# Substitutions in an antibody Fv against a bacterial OmpA family protein

The starting design was an antibody Fv that lay along a helix of its target, a bacterial OmpA family protein. Every structure here was modelled, and every gain or loss of binding was computed rather than measured.

Target: MAKNPAWKLSVEGHTDNIGGAASNQDLSARRAAAVRQALVGGHHVAADRLTPAGFGASRPKETNDTLEGRARNRRVELVRQPGE

Starting design: VH: EVQLQESGPSLVKPSQTLSLTCSVTGDSVSSEDWSWIRKFPGNKLEYMGYIHHSGNTYYHPSLKSRISITRDTSKNQYYLQLNSVTTEDTATYYCAREYGYYWGQGTSVTVSS VL: DIVLTQSPATLSVTPGDSVSLSCRASQSIGVQVHWYQQKSHESPRLLIKYVAMQMSGIPSRFSGSGSGTDFTLSINSVETEDFGMYFCQQKHDYPRTFGGGTKLEIK

This is the structural model for those sequences.
């Protein structure tokens, strides 16, 4: 992140599939916003380089059928965006 | 598209019970969390409480003794009941989805003798 | 209860002006601030959630900033349709609370 100031990043929040879709989307958005704020305040990243987004349960990386898979789906990812 | 529509009386006498219905289309009442919010004359907004998708409720402490929020999942509706109303309960009442921030159009309720 | 104090109570401007609306919380609420617009005879419309996340369909002239206890809604180049009431809301704790509002009106 801080090593390449030309990058822009999407801060992407995710949940497992437990709970309602709207509540999960909101939870994932809240997580993304909190991580973005920590990067801006704690790591001196310019706020305009970080776009927060919540995806709720719509983009699982593991199965939601197991406790371990659900735990791995509860995550925030930093995804590099193509710069201009 | 999620839509919420409030219905109920526009005039209630003091000491009576105010009963309002929120009809929901485009979403399932059983799968999400639903709230009631009111706006007093003078533009003060108050969060009254909500019903969790599990059926559990939360009520504002100042209303706890006289408020009830319930739902009927077969009709895709949820309800506000406010007992023992006074003129201080005169407000516009909104139903809203707790997350995703869809609001009904609001219904004006006057409490007057 | 967490008290949100909005200032100014009324803001009189000419279309084209850029303005900032303040919301101050009585305790730290992290990023859990939302901004609503309410025009006469309409329900509140969510503009921005979680300080700075602009809702779909909201003009880019609306932006938000802040953290902790001090939050700002900015409108770059006010348009005639922007006049009305603006409220901040916290969802850090129950009960959810709103600020007292700022009225944006034509000068």
């Amino acid at each position: 992140m801080a090593k390449n100031p030309a990058w822009k990043l999407s801060v992407e929040g995710h949940t497992d599939n437990i709970g309602g879709a709207a509540s999960n989307q909101d939870l994932s958005a809240r997580r993304a916003a909190a991580v973005r704020q920590a990067l801006v305040g704690g790591h001196h990243v310019a706020a305009d380089r970080l776009t927060p987004a919540g995806f709720g349960a719509s983009r699982p990386k593991e199965t939601n059928d197991t406790l371990e898979g659900r735990a791995r789906n509860r995550r925030v990812e930093l995804v590099r965006q193509p710069g201009e | 598209e999620v839509q919420l529509q409030e219905s109920g009386p526009s005039l209630v006498k003091p000491s009576q019970t105010l009963s309002l219905t929120c009809s929901v289309t485009g979403d399932s009442v059983s799968s999400e969390d639903w709230s009631w919010i009111r706006k007093f004359p003078g533009n003060k907004l108050e969060y009254m409480g909500y019903i969790h998708h599990s059926g559990n409720t939360y009520y504002h402490p100042s209303l706890k003794s006289r408020i009830s929020i319930t739902r009927d999942t077969s009709k895709n509706q949820y309800y506000l009941q406010l007992n023992s109303v006074t003129t201080e309960d005169t407000a516009t009442y909104y139903c809203a989805r707790e997350y995703g921030y869809y609001w009904g159009q609001g219904t004006s309720v006057t409490v007057s003798s | 209860d967490i008290v949100l104090t909005q200032s100014p109570a009324t803001l009189s401007v000419t279309p084209g002006d850029s303005v900032s609306l303040s919301c101050r919380a009585s305790q730290s609420i992290g990023v859990q601030v939302h901004w609503y617009q309410q025009k006469s005879h309409e329900s509140p419309r969510l503009l921005i959630k979680y300080v700075a996340m602009q809702m779909s369909g909201i003009p880019s002239r609306f932006s938000g900033s802040g953290s902790g206890t001090d939050f700002t809604l900015s409108i770059n180049s006010v348009e005639t349709e922007d006049f009305g009431m603006y409220f901040c809301q916290q969802k850090h704790d129950y009960p959810r609370t709103f600020g007292g509002g700022t009225k944006l009106e034509i000068k």

HC and LC mark the antibody's heavy and light chains, each numbered sequentially. At the start of the helix, HC E32 in CDR-H1 hydrogen-bonded to the backbone of target A21, A22 and S23. In CDR-H3, HC R97 touched target A22, and HC Y99 covered A22, S23 and D26.

Further along, LC Y50 in CDR-L2 hydrogen-bonded to target D26 and lay across A29, R30 and A33, while LC M53 reached target A29, P52 and A53. In CDR-L1, LC Q32 met target R30, and LC V31 met A33 and Q37. Each trial was compared with the parent, the best design up to that point.

## Trial 1: LC A52V

LC A52V was evaluated for its effect on binding, and the prediction was favorable. The CDR-L2 alanine had only grazed target R36, whereas valine rested against both R36 and P52. Its extra methyl groups probably filled space between helix and strand. This variant became the parent.

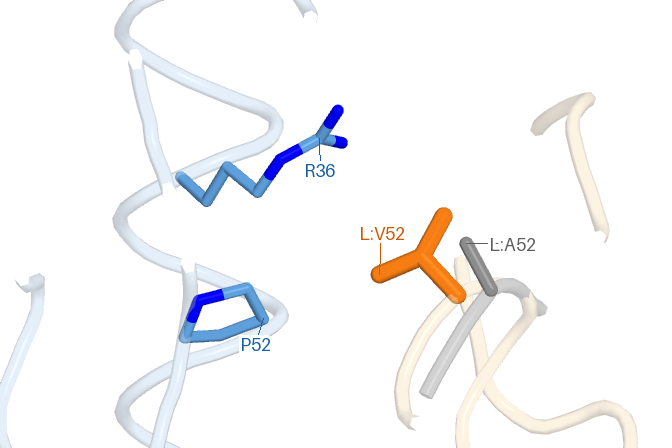
LC A52V beside target R36 and P52, with the old side chain gray, the new one orange and target residues blue. Here and below, any dashes link polar atoms that lie close in one sampled model; the text counts only contacts that most of the models share.

## Trial 2: HC E32I, LC Y50D and LC V52W

With HC E32I, LC Y50D and LC V52W, affinity was expected to fall sharply. No reliable pose emerged. Isoleucine could not reproduce glutamate's hydrogen bonds, aspartate would bring negative charge toward target D26, and tryptophan may have been too large for valine's place. Any of these could have contributed.

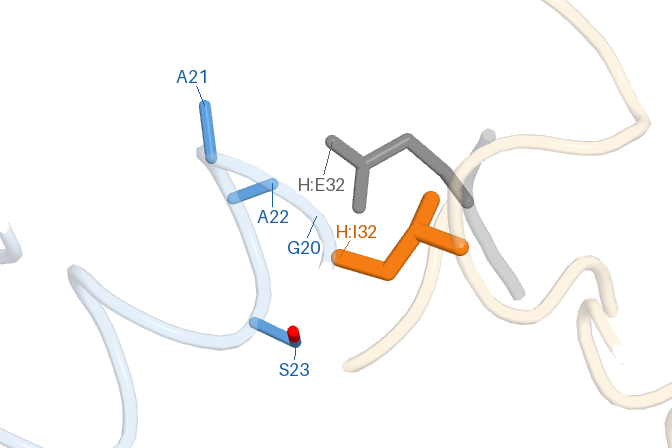
HC E32I overlaid on the parent's pose near target G20, A21, A22 and S23.

## Trial 3: LC M53I

With LC M53I, predicted binding stayed about where it was. Isoleucine kept methionine's contacts with target A29 and P52 but lost A53, while LC V31 picked up target A34. Either hydrophobic side chain seemed to serve, and the parent kept methionine.

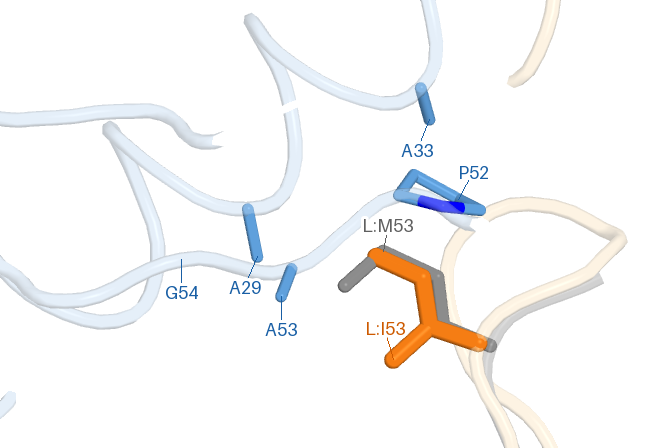
LC M53I among target A29, A33, P52, A53 and G54.

## Trial 4: LC Y50E

Under LC Y50E, modelled affinity dropped steeply. The Fv could no longer be placed with confidence, and this time a single substitution was responsible. I would infer that it depended on tyrosine both covering the helix and hydrogen-bonding to target D26. Glutamate lacks the ring and might also repel that aspartate.

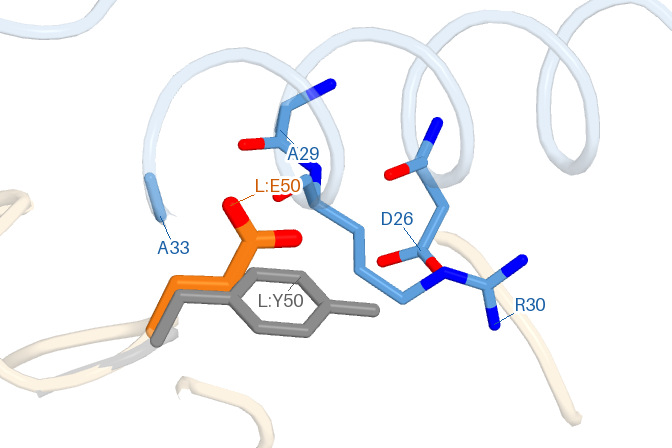
LC Y50E overlaid on the parent's pose near target D26, A29, R30 and A33.

## Trial 5: LC V31D, LC Q32N and LC Y50H

Swapping in LC V31D, Q32N and Y50H left a much weaker predicted binder, with no dependable pose. Aspartate put charge where valine had met target A33 and Q37, asparagine shortened the reach toward R30, and histidine offered a smaller ring than tyrosine. Their effects could not be separated.

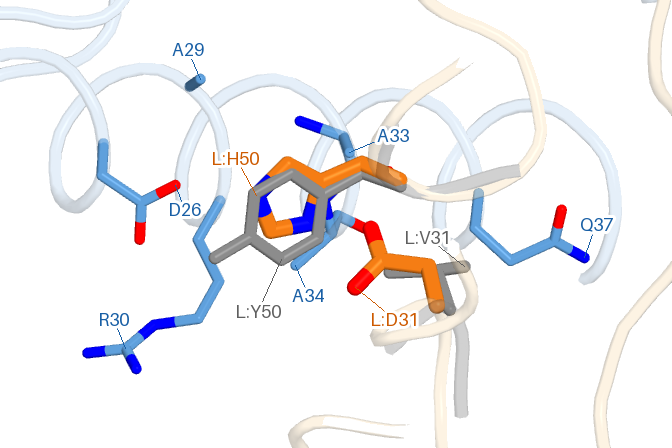
LC Y50H and V31D overlaid on the parent's pose near target D26, A29, R30, A33, A34 and Q37.

## Trial 6: HC Y99G, HC Y101E and LC V52D

Computed affinity after HC Y99G, HC Y101E and LC V52D stood far below the parent's. The docking became uncertain. Glycine removed the ring covering target A22, S23 and D26, and glutamate replaced a CDR-H3 tyrosine that hydrogen-bonded to D26 in the parent. Aspartate probably suited the nonpolar contact with target P52 poorly, even with R36 nearby.

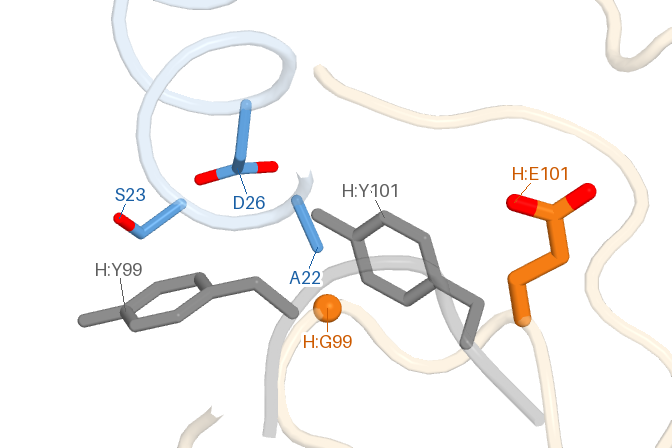
HC Y99G and Y101E overlaid on the parent's pose near target A22, S23 and D26.

## Trial 7: HC E32N, HC Y99K and LC V31Q

For HC E32N, HC Y99K and LC V31Q, the computed call was strongly unfavorable. No convincing complex formed. Lysine might in principle pair with target D26, but it lacks tyrosine's flat face. The other substitutions shortened a hydrogen-bonding side chain and made a hydrophobic contact polar, so the cause remained open.

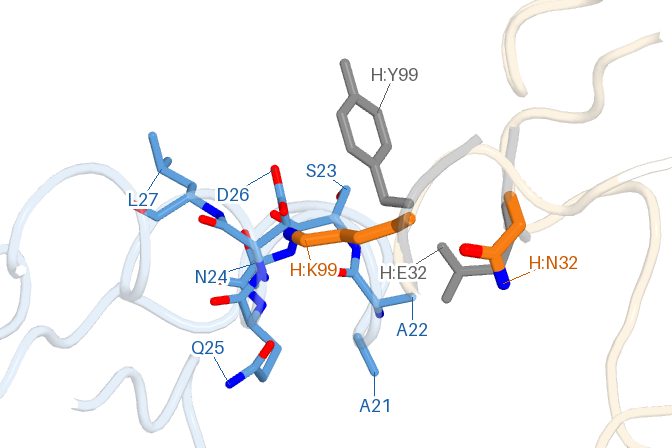
HC E32N and Y99K overlaid on the parent's pose along target A21 through L27.

## Trial 8: HC R97W, LC Q32W and LC Y50K

Given HC R97W, LC Q32W and LC Y50K, affinity was predicted to decrease greatly. There was no trustworthy pose to inspect. The tryptophans may have crowded target A22 and R30, while lysine gave up the tyrosine ring. A charge complementary to target D26 was not enough in this combination.

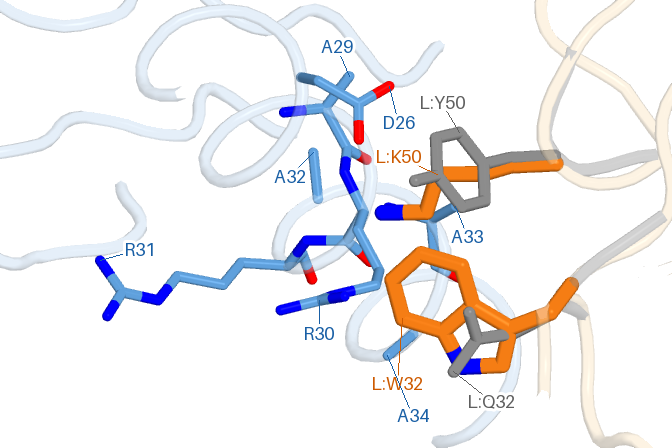
LC Y50K and Q32W overlaid on the parent's pose near target D26 and A29 through A34.

## Trial 9: HC N56G, LC M53I and LC K91S

With HC N56G, LC M53I and LC K91S, predicted binding went down. LC I53 touched target A29, A33 and P52, and framework residue LC K49 gained a salt bridge to D26. However, HC Y101 lost its hydrogen bond to D26, and HC E32 its contact with G20. Since LC M53I alone had been neutral, suspicion fell on its companions, though neither steadily touched the target.

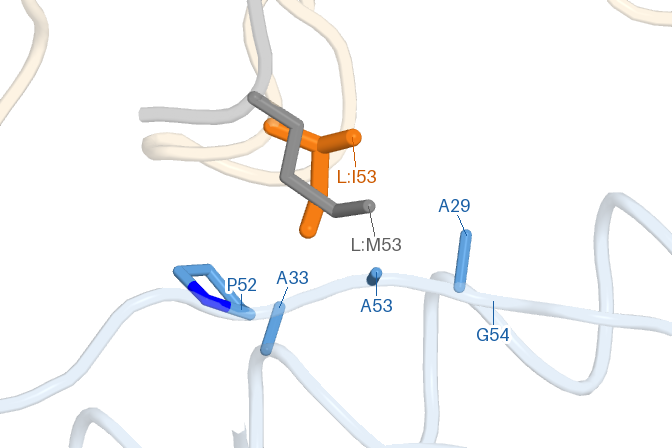
LC M53I with target A29, A33, P52, A53 and G54.

## Trial 10: HC Y99F, LC V31L and LC Y50F

Under HC Y99F, LC V31L and LC Y50F, modelled affinity moved downward. HC F99 kept tyrosine's contacts. LC F50 stayed on the helix but lost target A33 and the hydrogen bond to D26, and LC L31 shifted from A33 to A34. The missing LC Y50 hydroxyl was a plausible cause, though not isolated. The LC K49 salt bridge reappeared without offsetting the loss.

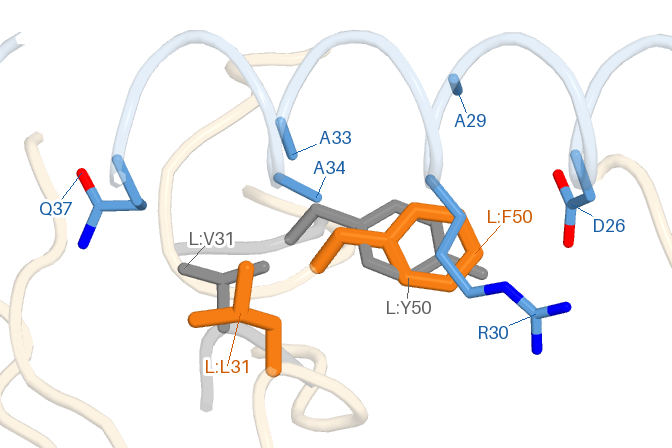
LC Y50F and V31L against target D26, A29, R30, A33, A34 and Q37.

## Trial 11: HC H52K, LC I29V and LC M53I

Introducing HC H52K, LC I29V and LC M53I gave a stronger predicted binder. The first two, in CDR-H2 and CDR-L1, made no lasting target contact, and LC I53 sat on target A29 and P52. LC K49 bridged to D26, but it had also done so in less favorable variants, so the contacts did not fully explain the gain. All three substitutions entered the parent.

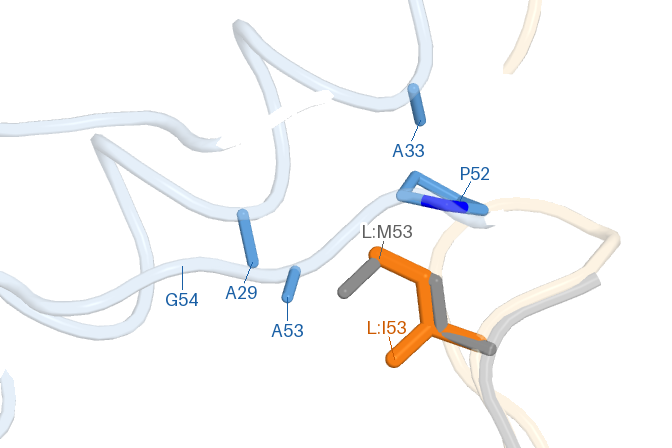
LC M53I beside target A29, A33, P52, A53 and G54.

## Trial 12: LC Y50L, LC I53F and LC K91T

After LC Y50L, I53F and K91T, computed affinity lay far below the parent's. Leucine retained target A29 and R30 but lost D26 entirely, and threonine dropped lysine's faint contact with D26. Phenylalanine spread onto target A33 and A53, yet that broader coverage apparently could not compensate.

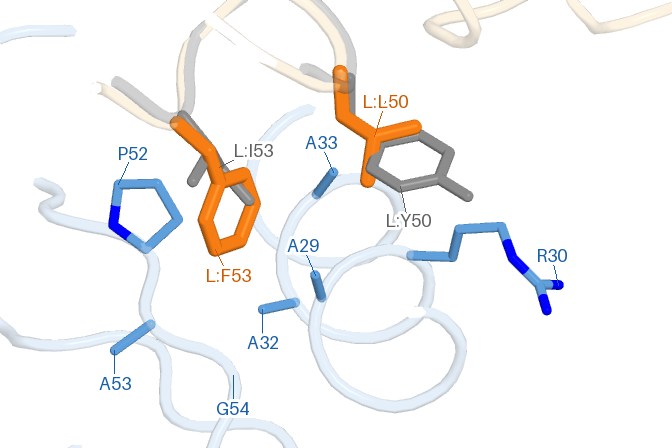
LC I53F and Y50L near target A29, R30, A32, A33, P52, A53 and G54.

## Trial 13: LC K91T, LC H92K and LC Y94D

LC K91T, H92K and Y94D together drew a favorable prediction. None of the new CDR-L3 side chains held a target contact, and HC E32 lost its hold on target A22, so the interface offered no explanation. An indirect effect on the loop was possible. All three were carried forward, suggesting that LC K91T had not been the main problem in trial 12.

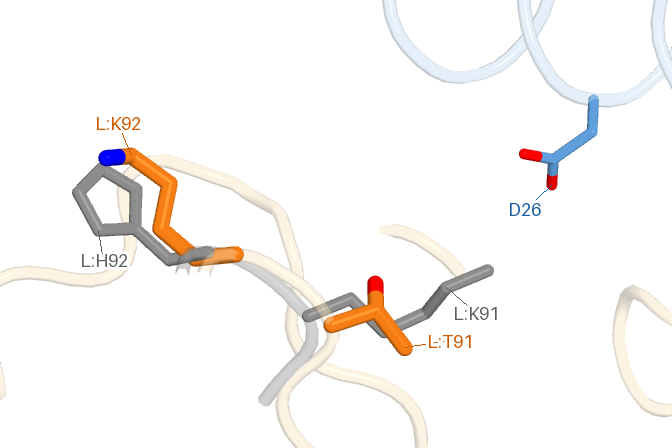
LC K91T and H92K shown with target D26.

## Trial 14: HC Y99E, LC V31F and LC Y50N

With HC Y99E, LC V31F and LC Y50N, affinity was expected to decrease steeply. The binding mode became unresolved. Both tyrosine rings beside target D26 were gone, one replaced by a potentially repulsive acid, and phenylalanine may have overfilled valine's place against target A33, A34 and Q37.

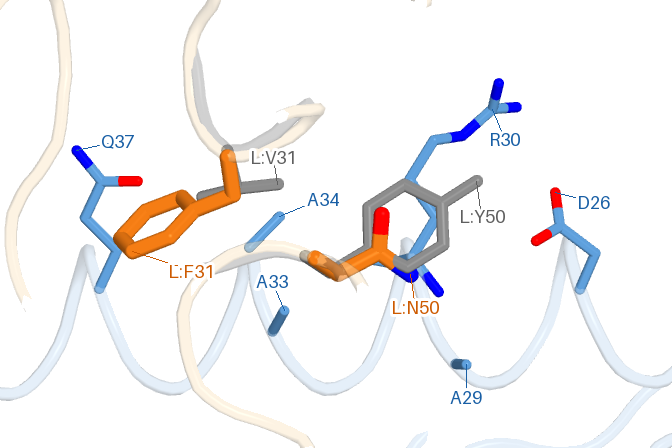
LC Y50N and V31F overlaid on the parent's pose near target D26, A29, R30, A33, A34 and Q37.

## Trial 15: LC Q32F

With LC Q32F, predicted binding declined. Phenylalanine contacted target R30 just as glutamine had, so the contacts alone did not account for the loss. A flexible, polar side chain may suit this charged spot better than a ring. The parent kept glutamine.

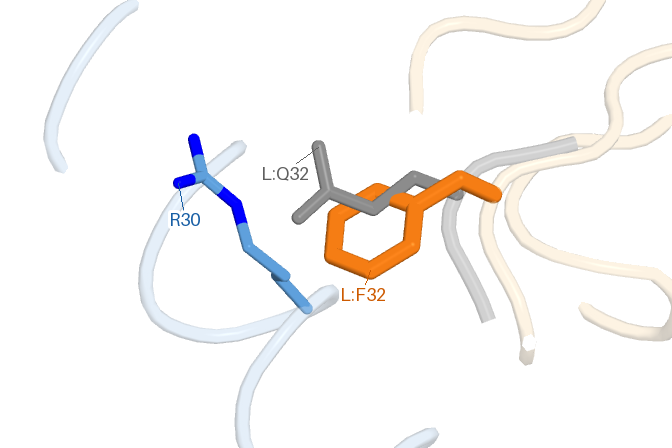
LC Q32F against target R30.

## The final design

The best design came from trial 13 and carried HC H52K with LC I29V, A52V, M53I, K91T, H92K and Y94D. It was predicted to bind far better than the start, with moderate confidence in its interface.

Final design: VH: EVQLQESGPSLVKPSQTLSLTCSVTGDSVSSEDWSWIRKFPGNKLEYMGYIKHSGNTYYHPSLKSRISITRDTSKNQYYLQLNSVTTEDTATYYCAREYGYYWGQGTSVTVSS VL: DIVLTQSPATLSVTPGDSVSLSCRASQSVGVQVHWYQQKSHESPRLLIKYVVIQMSGIPSRFSGSGSGTDFTLSINSVETEDFGMYFCQQTKDDPRTFGGGTKLEIK

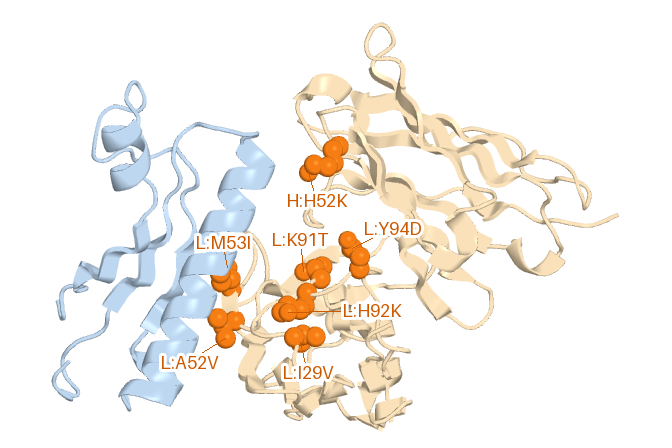
The final complex, with the target pale blue, the binder pale orange and substituted side chains as orange spheres.

## What this target wants

The predictions favor tyrosine at LC 50, its ring on the helix and its hydroxyl bonded to target D26, with LC K49 supplying a salt bridge. Every variant that replaced this tyrosine fared worse, though only glutamate was tried alone. They also favor a ring at HC 99 over target A22, S23 and D26, on evidence from combined substitutions only.

Around these anchors, modest hydrophobic side chains suit the target's alanines and proline: valine at LC 31 and LC 52, and isoleucine or methionine at LC 53. Glutamine at LC 32 is preferred to phenylalanine against target R30. The predictions discourage acids facing target D26 and, more tentatively, charges or large rings in place of the small hydrophobic contacts. Positions outside the interface also seem to matter, for reasons the contacts leave unexplained.